# A minibinder for a Lokiarchaeota four helix bundle protein

The target is a four helix bundle protein from Candidatus Lokiarchaeota archaeon.

Target sequence (possibly one domain of the protein): MSKNITTIQIYKNTLKVLKELKIIKRESYDSVIKRLIFLPKSIIKIQEILNGIMQPISHGEGEQYKKEILEDLMKVLELISFLYEIKILKEYKGDYFSLENLKDELKKSMNKAWLF

Starting binder sequence: MSALYQLAQIVIALQILAASGSERAHRILKRLKKDLKKVFRMEEAIEESGSSSSEAQEKVDKAIEKVAKKYGPEVEELLQ

Co-folded model of the target and the binder:
């Protein structure tokens, strides 16, 4: 049985851009298109996991959910590493104000003494 | 504040720094991933044994603390 594959017509300039977005030469155009479609979803998923981790911790329930929090941290690290290695995060230019605000909040939090 | 909280903040900081384009944050993240995987395996072993003693949980807590102390200063430096 053949795969469920179809064709579409696109302008040559569009094809040139898709070629430039390949991470390796042998990457299929289907793979490139899937990345472009799912990039916003991947970033939202990372934020959802991190929010789920910080909610129990901020309410003093972190020790109660230690295993679940460790699992979620591993999922976040795996996803971040994957997106960075395929160049998505490395070239991501999202809302800069939002990233800077988060950096400022983390800087305040990390200046607490107990890391030292 | 618990070492688990400190570890979560380290992961959040690395996510933001990597999203900002920091290659050093990405390299730290790869090392942290390996060390955290070892901690997770310790917790899995406790679950598989079917019992959780305070001594077993203390070993996991110490491992989390060790990871947070290893990576916290590096991440703090990058936030500067």
């Amino acid at each position: 049985m053949s795969k469920n594959i179809t064709t579409i017509q696109i302008y040559k300039n569009t094809l040139k851009v898709l070629k430039e977005l390949k991470i390796i030469k042998r990457e299929s155009y289907d793979s490139v298109i899937k990345r472009l479609i799912f990039l916003p979803k991947s970033i939202i998923k990372i934020q959802e996991i991190l929010n789920g981790i910080m909610q129990p911790i901020s309410h003093g329930e972190g020790e109660q959910y230690k295993k679940e929090i460790l699992e979620d941290l591993m999922k976040v690290l795996e996803l971040i590493s994957f997106l960075y290695e395929i160049k998505i995060l490395k070239e991501y230019k999202g809302d800069y104000f939002s990233l800077e605000n988060l950096k400022d909040e983390l800087k305040k939090s990390m200046n607490k003494a107990w890391l030292f | 504040m618990s070492a688990l909280y400190q570890l979560a903040q380290i992961v959040i900081a690395l996510q933001i720094l990597a999203a900002s384009g920091s290659e050093r944050a990405h390299r730290i993240l790869k090392r942290l991933k390996k060390d955290l995987k070892k901690v997770f395996r310790m917790e899995e072993a406790i679950e598989e044994s079917g019992s959780s003693s305070s001594e077993a949980q203390e070993k996991v807590d110490k491992a989390i603390e060790k990871v947070a102390k290893k990576y916290g200063p590096e991440v703090e430096e990058l936030l500067q």

Every structure and binding outcome described here is computed, not measured.

## Helix 1 and the polar side chains of helix 2

Step 1. What does Q15->F, in the binder's first helix, do?

Result: The modelled interface improves. Q15 lies against the target's I46 and I80, and F15 keeps those contacts while also reaching L102 and L106. These neighbors are all hydrophobic, so an aromatic ring probably suits the site better than a polar amide. The swap enters the working design.

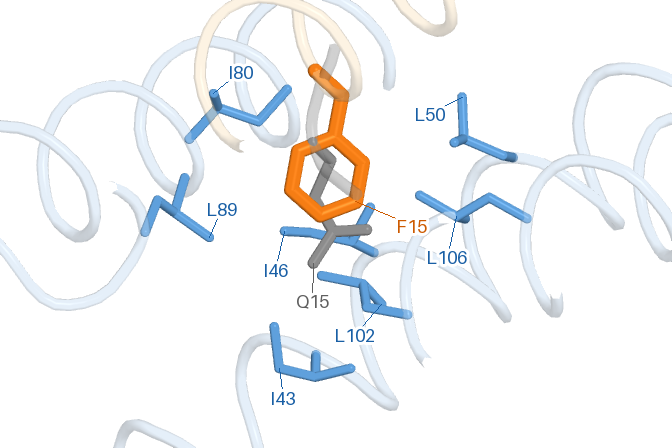
Q15->F among target residues including I46, I80, L102 and L106, with the old side chain gray, the new one orange and the target's residues blue. In every panel, a dashed line is a polar contact in that particular model; the discussion ignores those that don't recur across predictions.

Step 2. How do K33->R and E47->Q fare together in helix 2?

Result: Predicted affinity is about the same, and neither swap is kept. R33 preserves the lysine's salt bridge to the target's E78 and its contact with L77, adding M74. Q47 still rests on the target's K67 but has no charge to pair with it. Either both effects are small or they cancel.

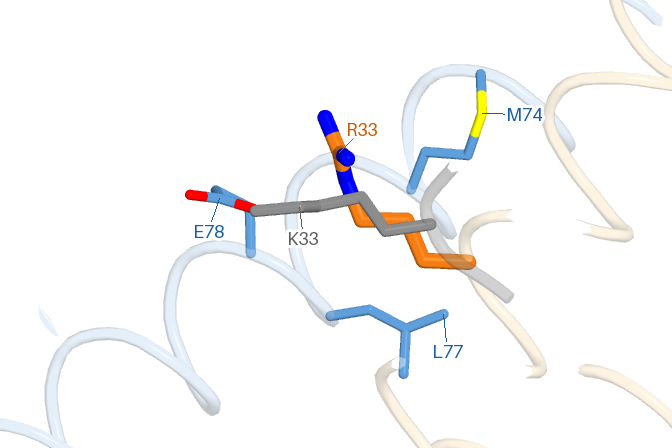
K33->R beside the target's M74, L77 and E78.

Step 3. What follows from H26->Y in helix 2?

Result: The swap is predicted to be tolerated, with no clear gain. Both rings lie against the target's S81, Y84 and E85, though tyrosine lacks the histidine's hydrogen bond to S81. That bond appears dispensable. The working design keeps H26.

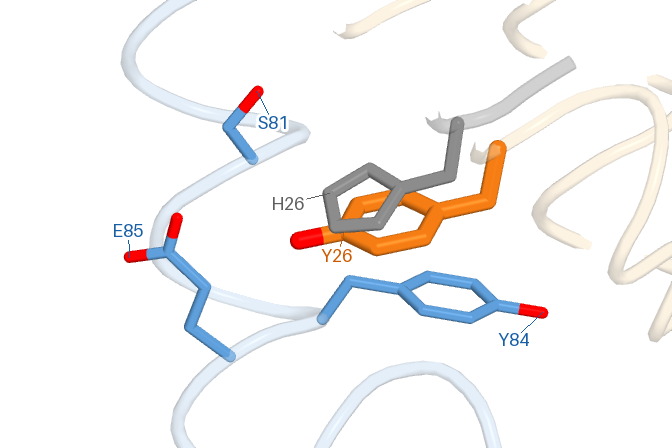
H26->Y beside the target's S81, Y84 and E85.

Step 4. What is the effect of I16->V in helix 1?

Result: The binder is predicted to bind about as well as before. I16 touches the target's K103, while the shorter valine also meets L102 and L106. Both are branched and hydrophobic, which may make them interchangeable here. The swap is set aside.

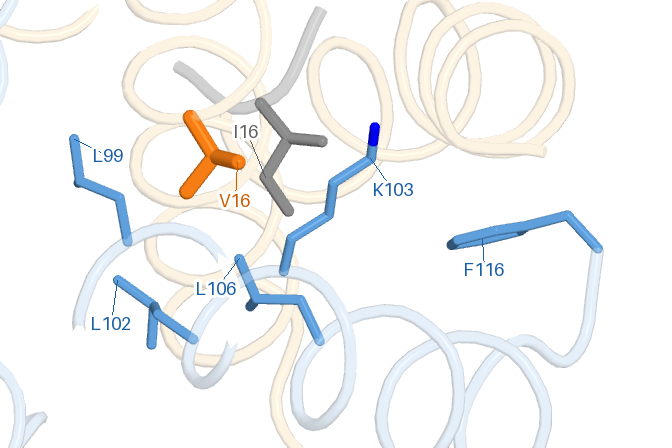
I16->V near the target's L102, K103 and L106.

Step 5. How does the binder respond to E44->D in helix 2?

Result: The modelled interface holds level. E44 only grazes the target's K67, whereas D44 forms a salt bridge with it. Charge pairs must compete with water, which may be why this one adds so little. E44 stays.

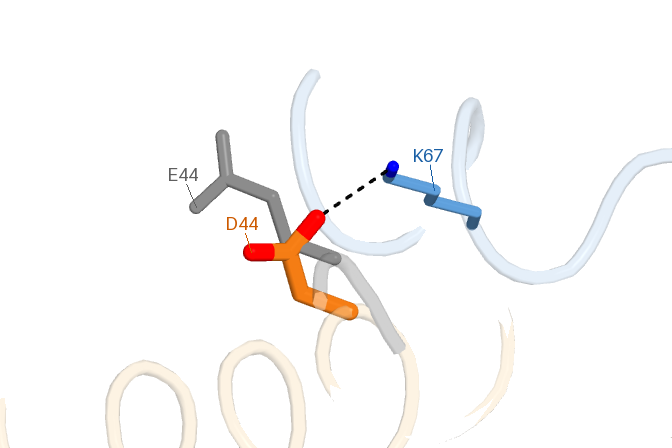
E44->D beside the target's K67.

## Positions across all three helices

Step 6. What happens with Q9->L in helix 1 and L36->I in helix 2?

Result: The pair is predicted to be advantageous, and both swaps join the working design. Position 9 exchanges a contact with the target's W114 for one with L106. At position 36, leucine touches the target's M74, and isoleucine adds L70 and L73. A closer hydrophobic fit is a plausible cause, but the two contributions cannot be separated.

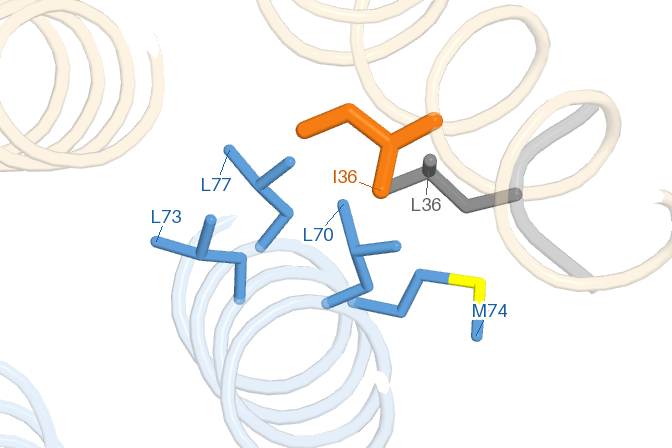
L36->I beside the target's L70, L73, M74 and L77.

Step 7. What comes of combining M1->S, I16->V, H26->Y and E76->M?

Result: Predicted affinity is higher, and all four are carried forward. At the binder's tip, S1 gives up the methionine's contact with the target's L115. V16 settles against the target's L102, K103 and L106, which I16 only skims in the working design. Y26 trades a hydrogen bond to the target's S81 for one to E85.

In helix 3, M76 loses the glutamate's hydrogen bond to the target's W114 but lies against both W114 and M110, nonpolar partners that should suit it. The swaps at 16 and 26 make little difference alone in steps 3 and 4, so the gain may come from the other two or from the combination.

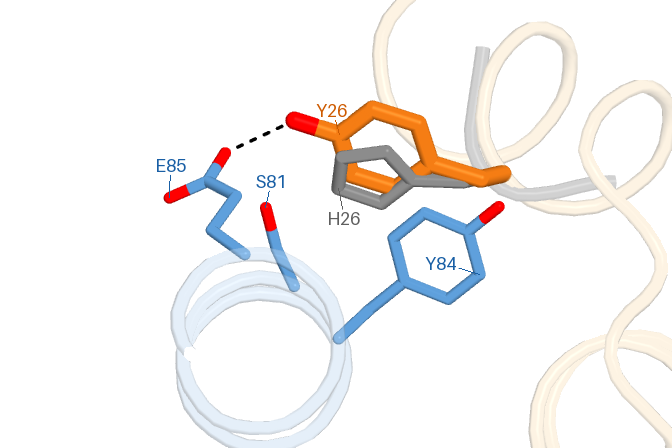
H26->Y with the target's S81, Y84 and E85.

Step 8. How do F15->M in helix 1 and I36->L in helix 2 fare?

Result: The binder is predicted to bind far worse, and both swaps are dropped. M15 keeps the target's I80 but leaves I43 and I46 for L50 and F97. L36 touches the target's L73 as well as M74, so it loses no partner. A flexible methionine may fill its site less well than a ring, though this step also undoes part of step 6.

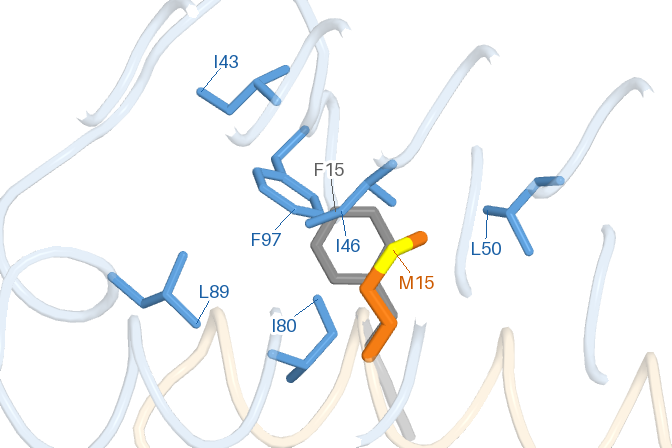
F15->M among the target's I43, I46, L50, I80, L89 and F97.

Step 9. What do V11->Y, F15->Q, L29->A and I36->L do together?

Result: By the model, this variant is far less likely to bind, and it is discarded. No reliable pose emerges, so its contacts are unknown. In the working design, V11 sits against the target's L73, V76 and L77, and L29 against L77, I80 and S81. Tyrosine could crowd the first site and alanine underfill the second, while the swaps at 15 and 36 reverse earlier changes.

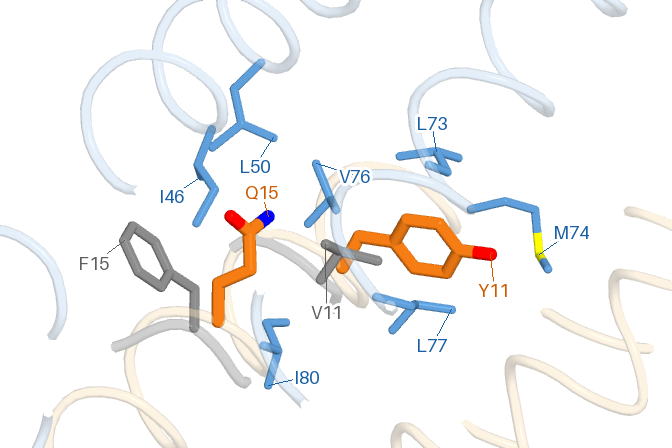
V11->Y and F15->Q, with target residues including I46, L73, V76, L77 and I80.

Step 10. What is the outcome of I36->R in helix 2 with M76->W in helix 3?

Result: The modelled interface deteriorates, so neither is kept. R36 still touches the target's M74 but brings a charge to a nonpolar patch, and the binder's nearby V39 and F40 lose the target's L70. W76 keeps the target's M110 and exchanges W114 for K107, N111 and F116. Either swap could be responsible, and the tryptophan's wider reach does not rescue the pair.

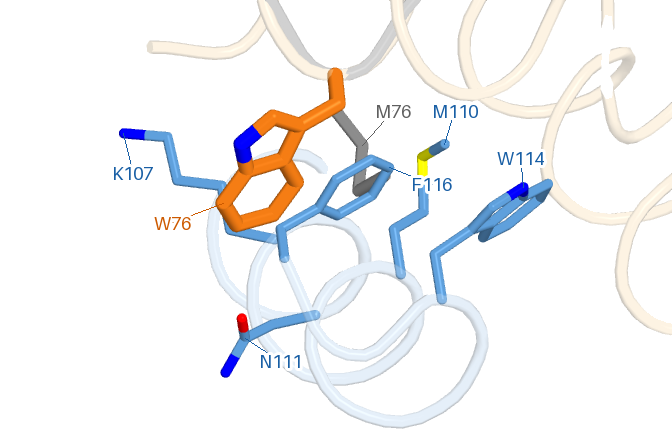
M76->W among the target's K107, M110, N111, W114 and F116.

Step 11. Where do F15->K in helix 1 and E47->L in helix 2 lead?

Result: Predicted affinity is lower, and the working design stands. K15 retains the target's I46 and I80, loses I43, and forms a salt bridge with D95. L47 touches the target's K67 without the old charge pair. Since the loss of that pair passes almost unnoticed in step 2, the likelier cost is placing lysine among hydrophobic residues.

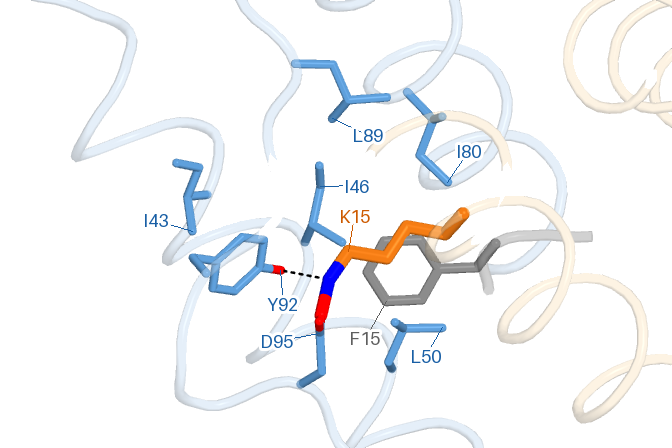
F15->K near target residues including I43, I46, I80 and D95.

## Helix 1 and binder position 29

Step 12. What happens with L4->A, L9->V and A19->Q in helix 1, plus E47->R in helix 2?

Result: The set is predicted to be highly damaging and is rejected. L4 lies against the target's G62, K66 and I69, whereas alanine hardly reaches the surface. V9 keeps the target's S109 and M110 and adds A113. Q19 loosens the contact with the target's L89, and R47 loses K67, as might be expected of like charges. Lost packing and repulsion may both contribute.

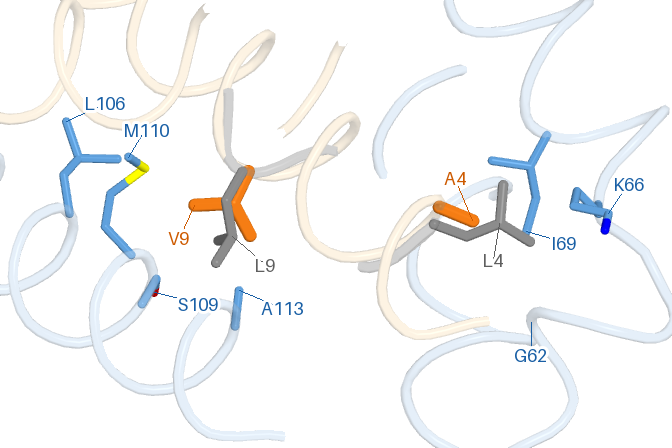
L9->V and L4->A near target residues including K66, I69, S109 and M110.

Step 13. How does the binder fare with L29->W in helix 2, plus D61->H, A68->Y and V75->I in helix 3?

Result: It is predicted to bind much worse, and none is adopted. W29 keeps the target's L77, I80 and S81 and adds a hydrogen bond to the L77 backbone. H61 loses the salt bridge to the target's K66. Y68, like alanine, only brushes the target's W114, and I75 has less contact with M110 than valine does.

The binder's Y5 and Q6 also let go of the target's A113, which suggests that the added bulk disturbs how the helices sit.

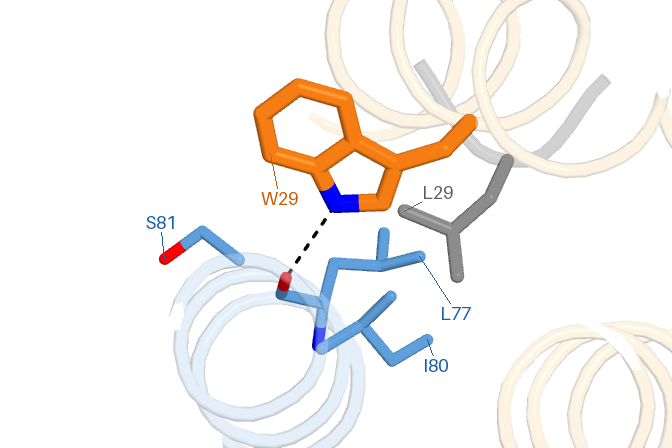
L29->W beside the target's L77, I80 and S81.

Step 14. What do Y5->E, I12->L, L29->F and M76->R, spread over all three helices, bring?

Result: Predicted affinity is far lower, and the set is dropped. E5 keeps the target's I57 but loses the tyrosine's contacts with M54 and A113. R76 keeps the target's W114 but loses M110. L12 still meets the target's L50 and L106, and F29 has the same partners as L29. Charges on nonpolar surfaces are a plausible cost, though changes in shape may matter too.

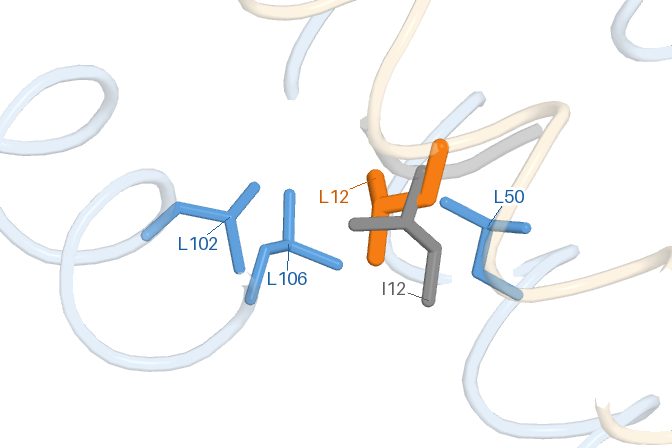
I12->L beside the target's L50, L102 and L106.

Step 15. What about just L29->F in helix 2 and V75->I in helix 3?

Result: The modelled interface deteriorates sharply, and both swaps are left behind. Each new side chain keeps its predecessor's partners, so those contacts do not explain the drop. However, the binder's Y26 loses its packing against the target's S81 and E85, and A19 leaves L89. A ring at 29 may push that end of the binder away, but a role for I75 cannot be excluded.

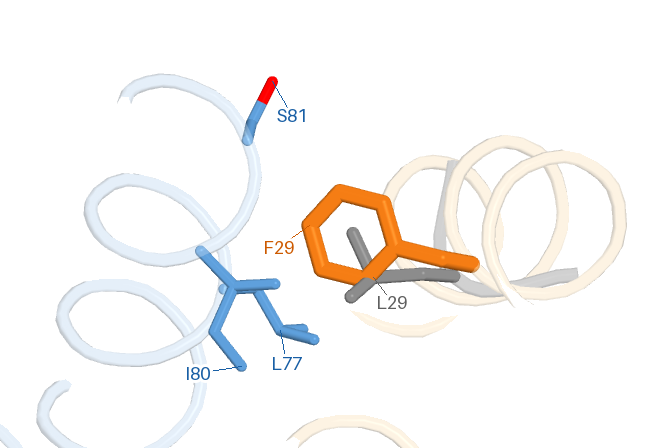
L29->F beside the target's L77, I80 and S81.

## Around the target's K67, L77 and L89

Step 16. What does E47->V in helix 2 do alone?

Result: The swap is predicted to be tolerated but brings no benefit, so E47 remains. Valine gives up the salt bridge and scarcely reaches the target's K67. That bridge therefore seems optional, which strengthens the case against lysine at position 15 in step 11.

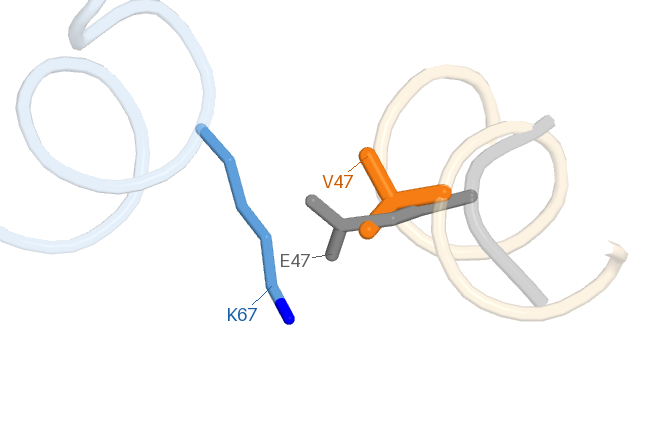
E47->V near the target's K67.

Step 17. How do A19->K in helix 1 and I64->F in helix 3 turn out?

Result: The binder is less likely to bind, by the model, and neither is retained. K19 keeps the target's L89, reaches Y92 and forms a salt bridge with D95. F64 keeps the target's L70 but loses K66. The binder's Y5 and Q6 again leave the target's A113, so the larger side chains may shift the binder at a cost the new bridge cannot repay.

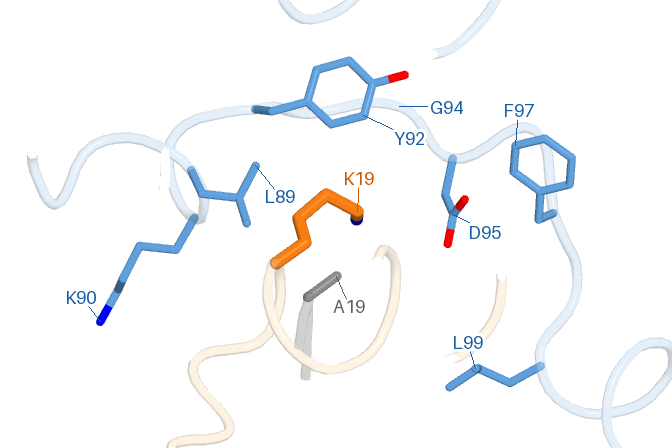
A19->K near target residues including L89, Y92 and D95.

Step 18. What follows from Q6->S and V11->E in helix 1, with L32->K and F40->K in helix 2?

Result: The variant is predicted to bind far worse and is discarded. It takes a different pose, with E11, K32 and K40 all near the target's D95 and S6 making no lasting contact. In the working design, V11, L32 and F40 cover the target's largely hydrophobic stretch from L70 to L77, and Q6 hydrogen bonds to the A113 backbone. Charging that face of the binder probably removes much of what holds it in place.

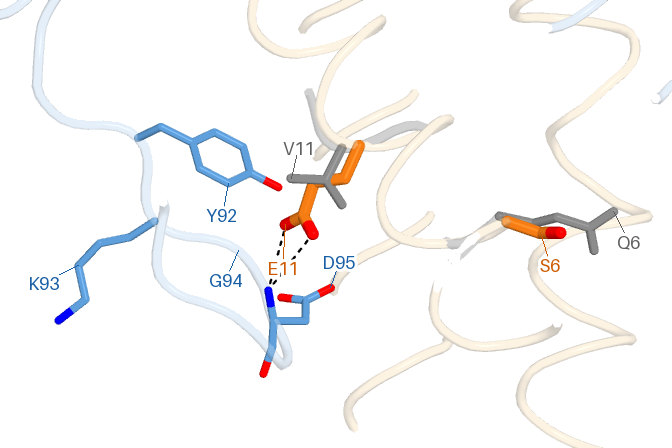
V11->E and Q6->S near the target's Y92, K93, G94 and D95, with the old binder laid onto the new pose.

Step 19. What is the effect of A19->T in helix 1 with I64->L in helix 3?

Result: Predicted affinity is essentially unchanged, and the swaps are not kept. T19 touches the target's F97 instead of L89, while L64 meets K66 and L70 more lightly than isoleucine does. Compared with step 17, this suggests that these positions accept modest changes in size more readily than large ones.

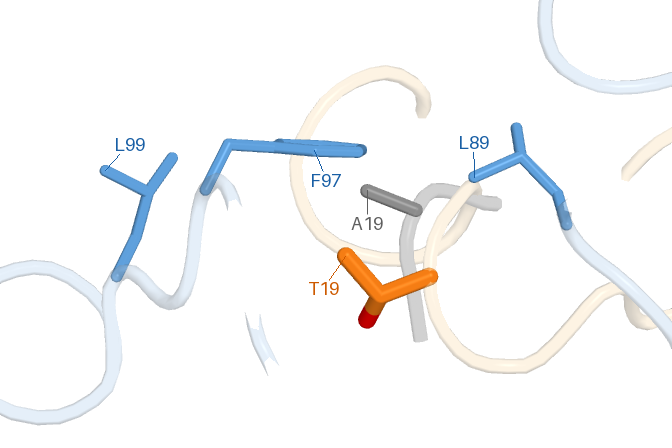
A19->T near the target's L89, F97 and L99.

## What this target wants from a binder

The best design is the working design from step 7, which carries M1->S, Q9->L, Q15->F, I16->V, H26->Y, L36->I and E76->M. It is predicted to bind far better than the start, with a confidently modelled interface.

Final binder sequence: SSALYQLALIVIALFVLAASGSERAYRILKRLKKDIKKVFRMEEAIEESGSSSSEAQEKVDKAIEKVAKKYGPEVMELLQ

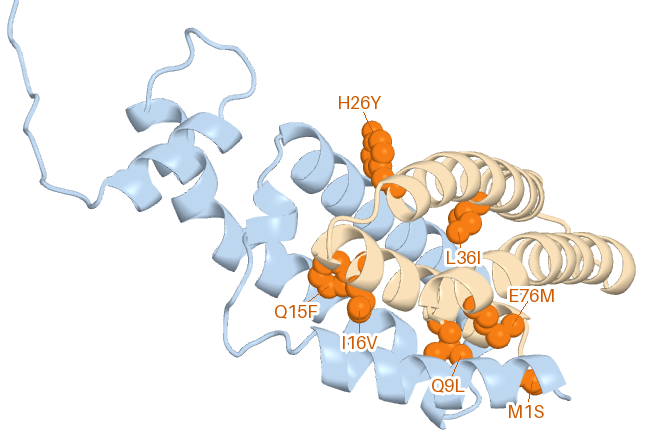
The whole final complex, with the target pale blue, the binder pale orange and the side chains that differ from the start as orange spheres.

The predictions favor a hydrophobic binder face. The clearest preference is for phenylalanine at binder position 15, against the target's I43, I46 and I80.

Other preferences rest mostly on combined swaps and are less certain. The binder's V11, L29, L32, I36 and F40 cover the target's helix from L70 to I80, and I12 meets L50 and L106. On the other side, the binder's L9 and M76 lie against the target's M110, while Q6 bonds to the A113 backbone. The binder's L4 and Y5 supply bulky side chains for the target's I69 and M54, respectively.

There is more freedom at binder position 16 (isoleucine or valine), 26 (histidine or tyrosine), 44 (either acid) and 47 (glutamate, glutamine or valine). Adding or removing a single salt bridge to the target's K67 changes little in the model.

The predictions argue against putting charges on the hydrophobic face or trading its packing for a salt bridge to the target's D95. They also discourage added bulk at snug sites: every variant with an aromatic ring at binder position 29 is predicted to bind far worse, although that change never occurs alone.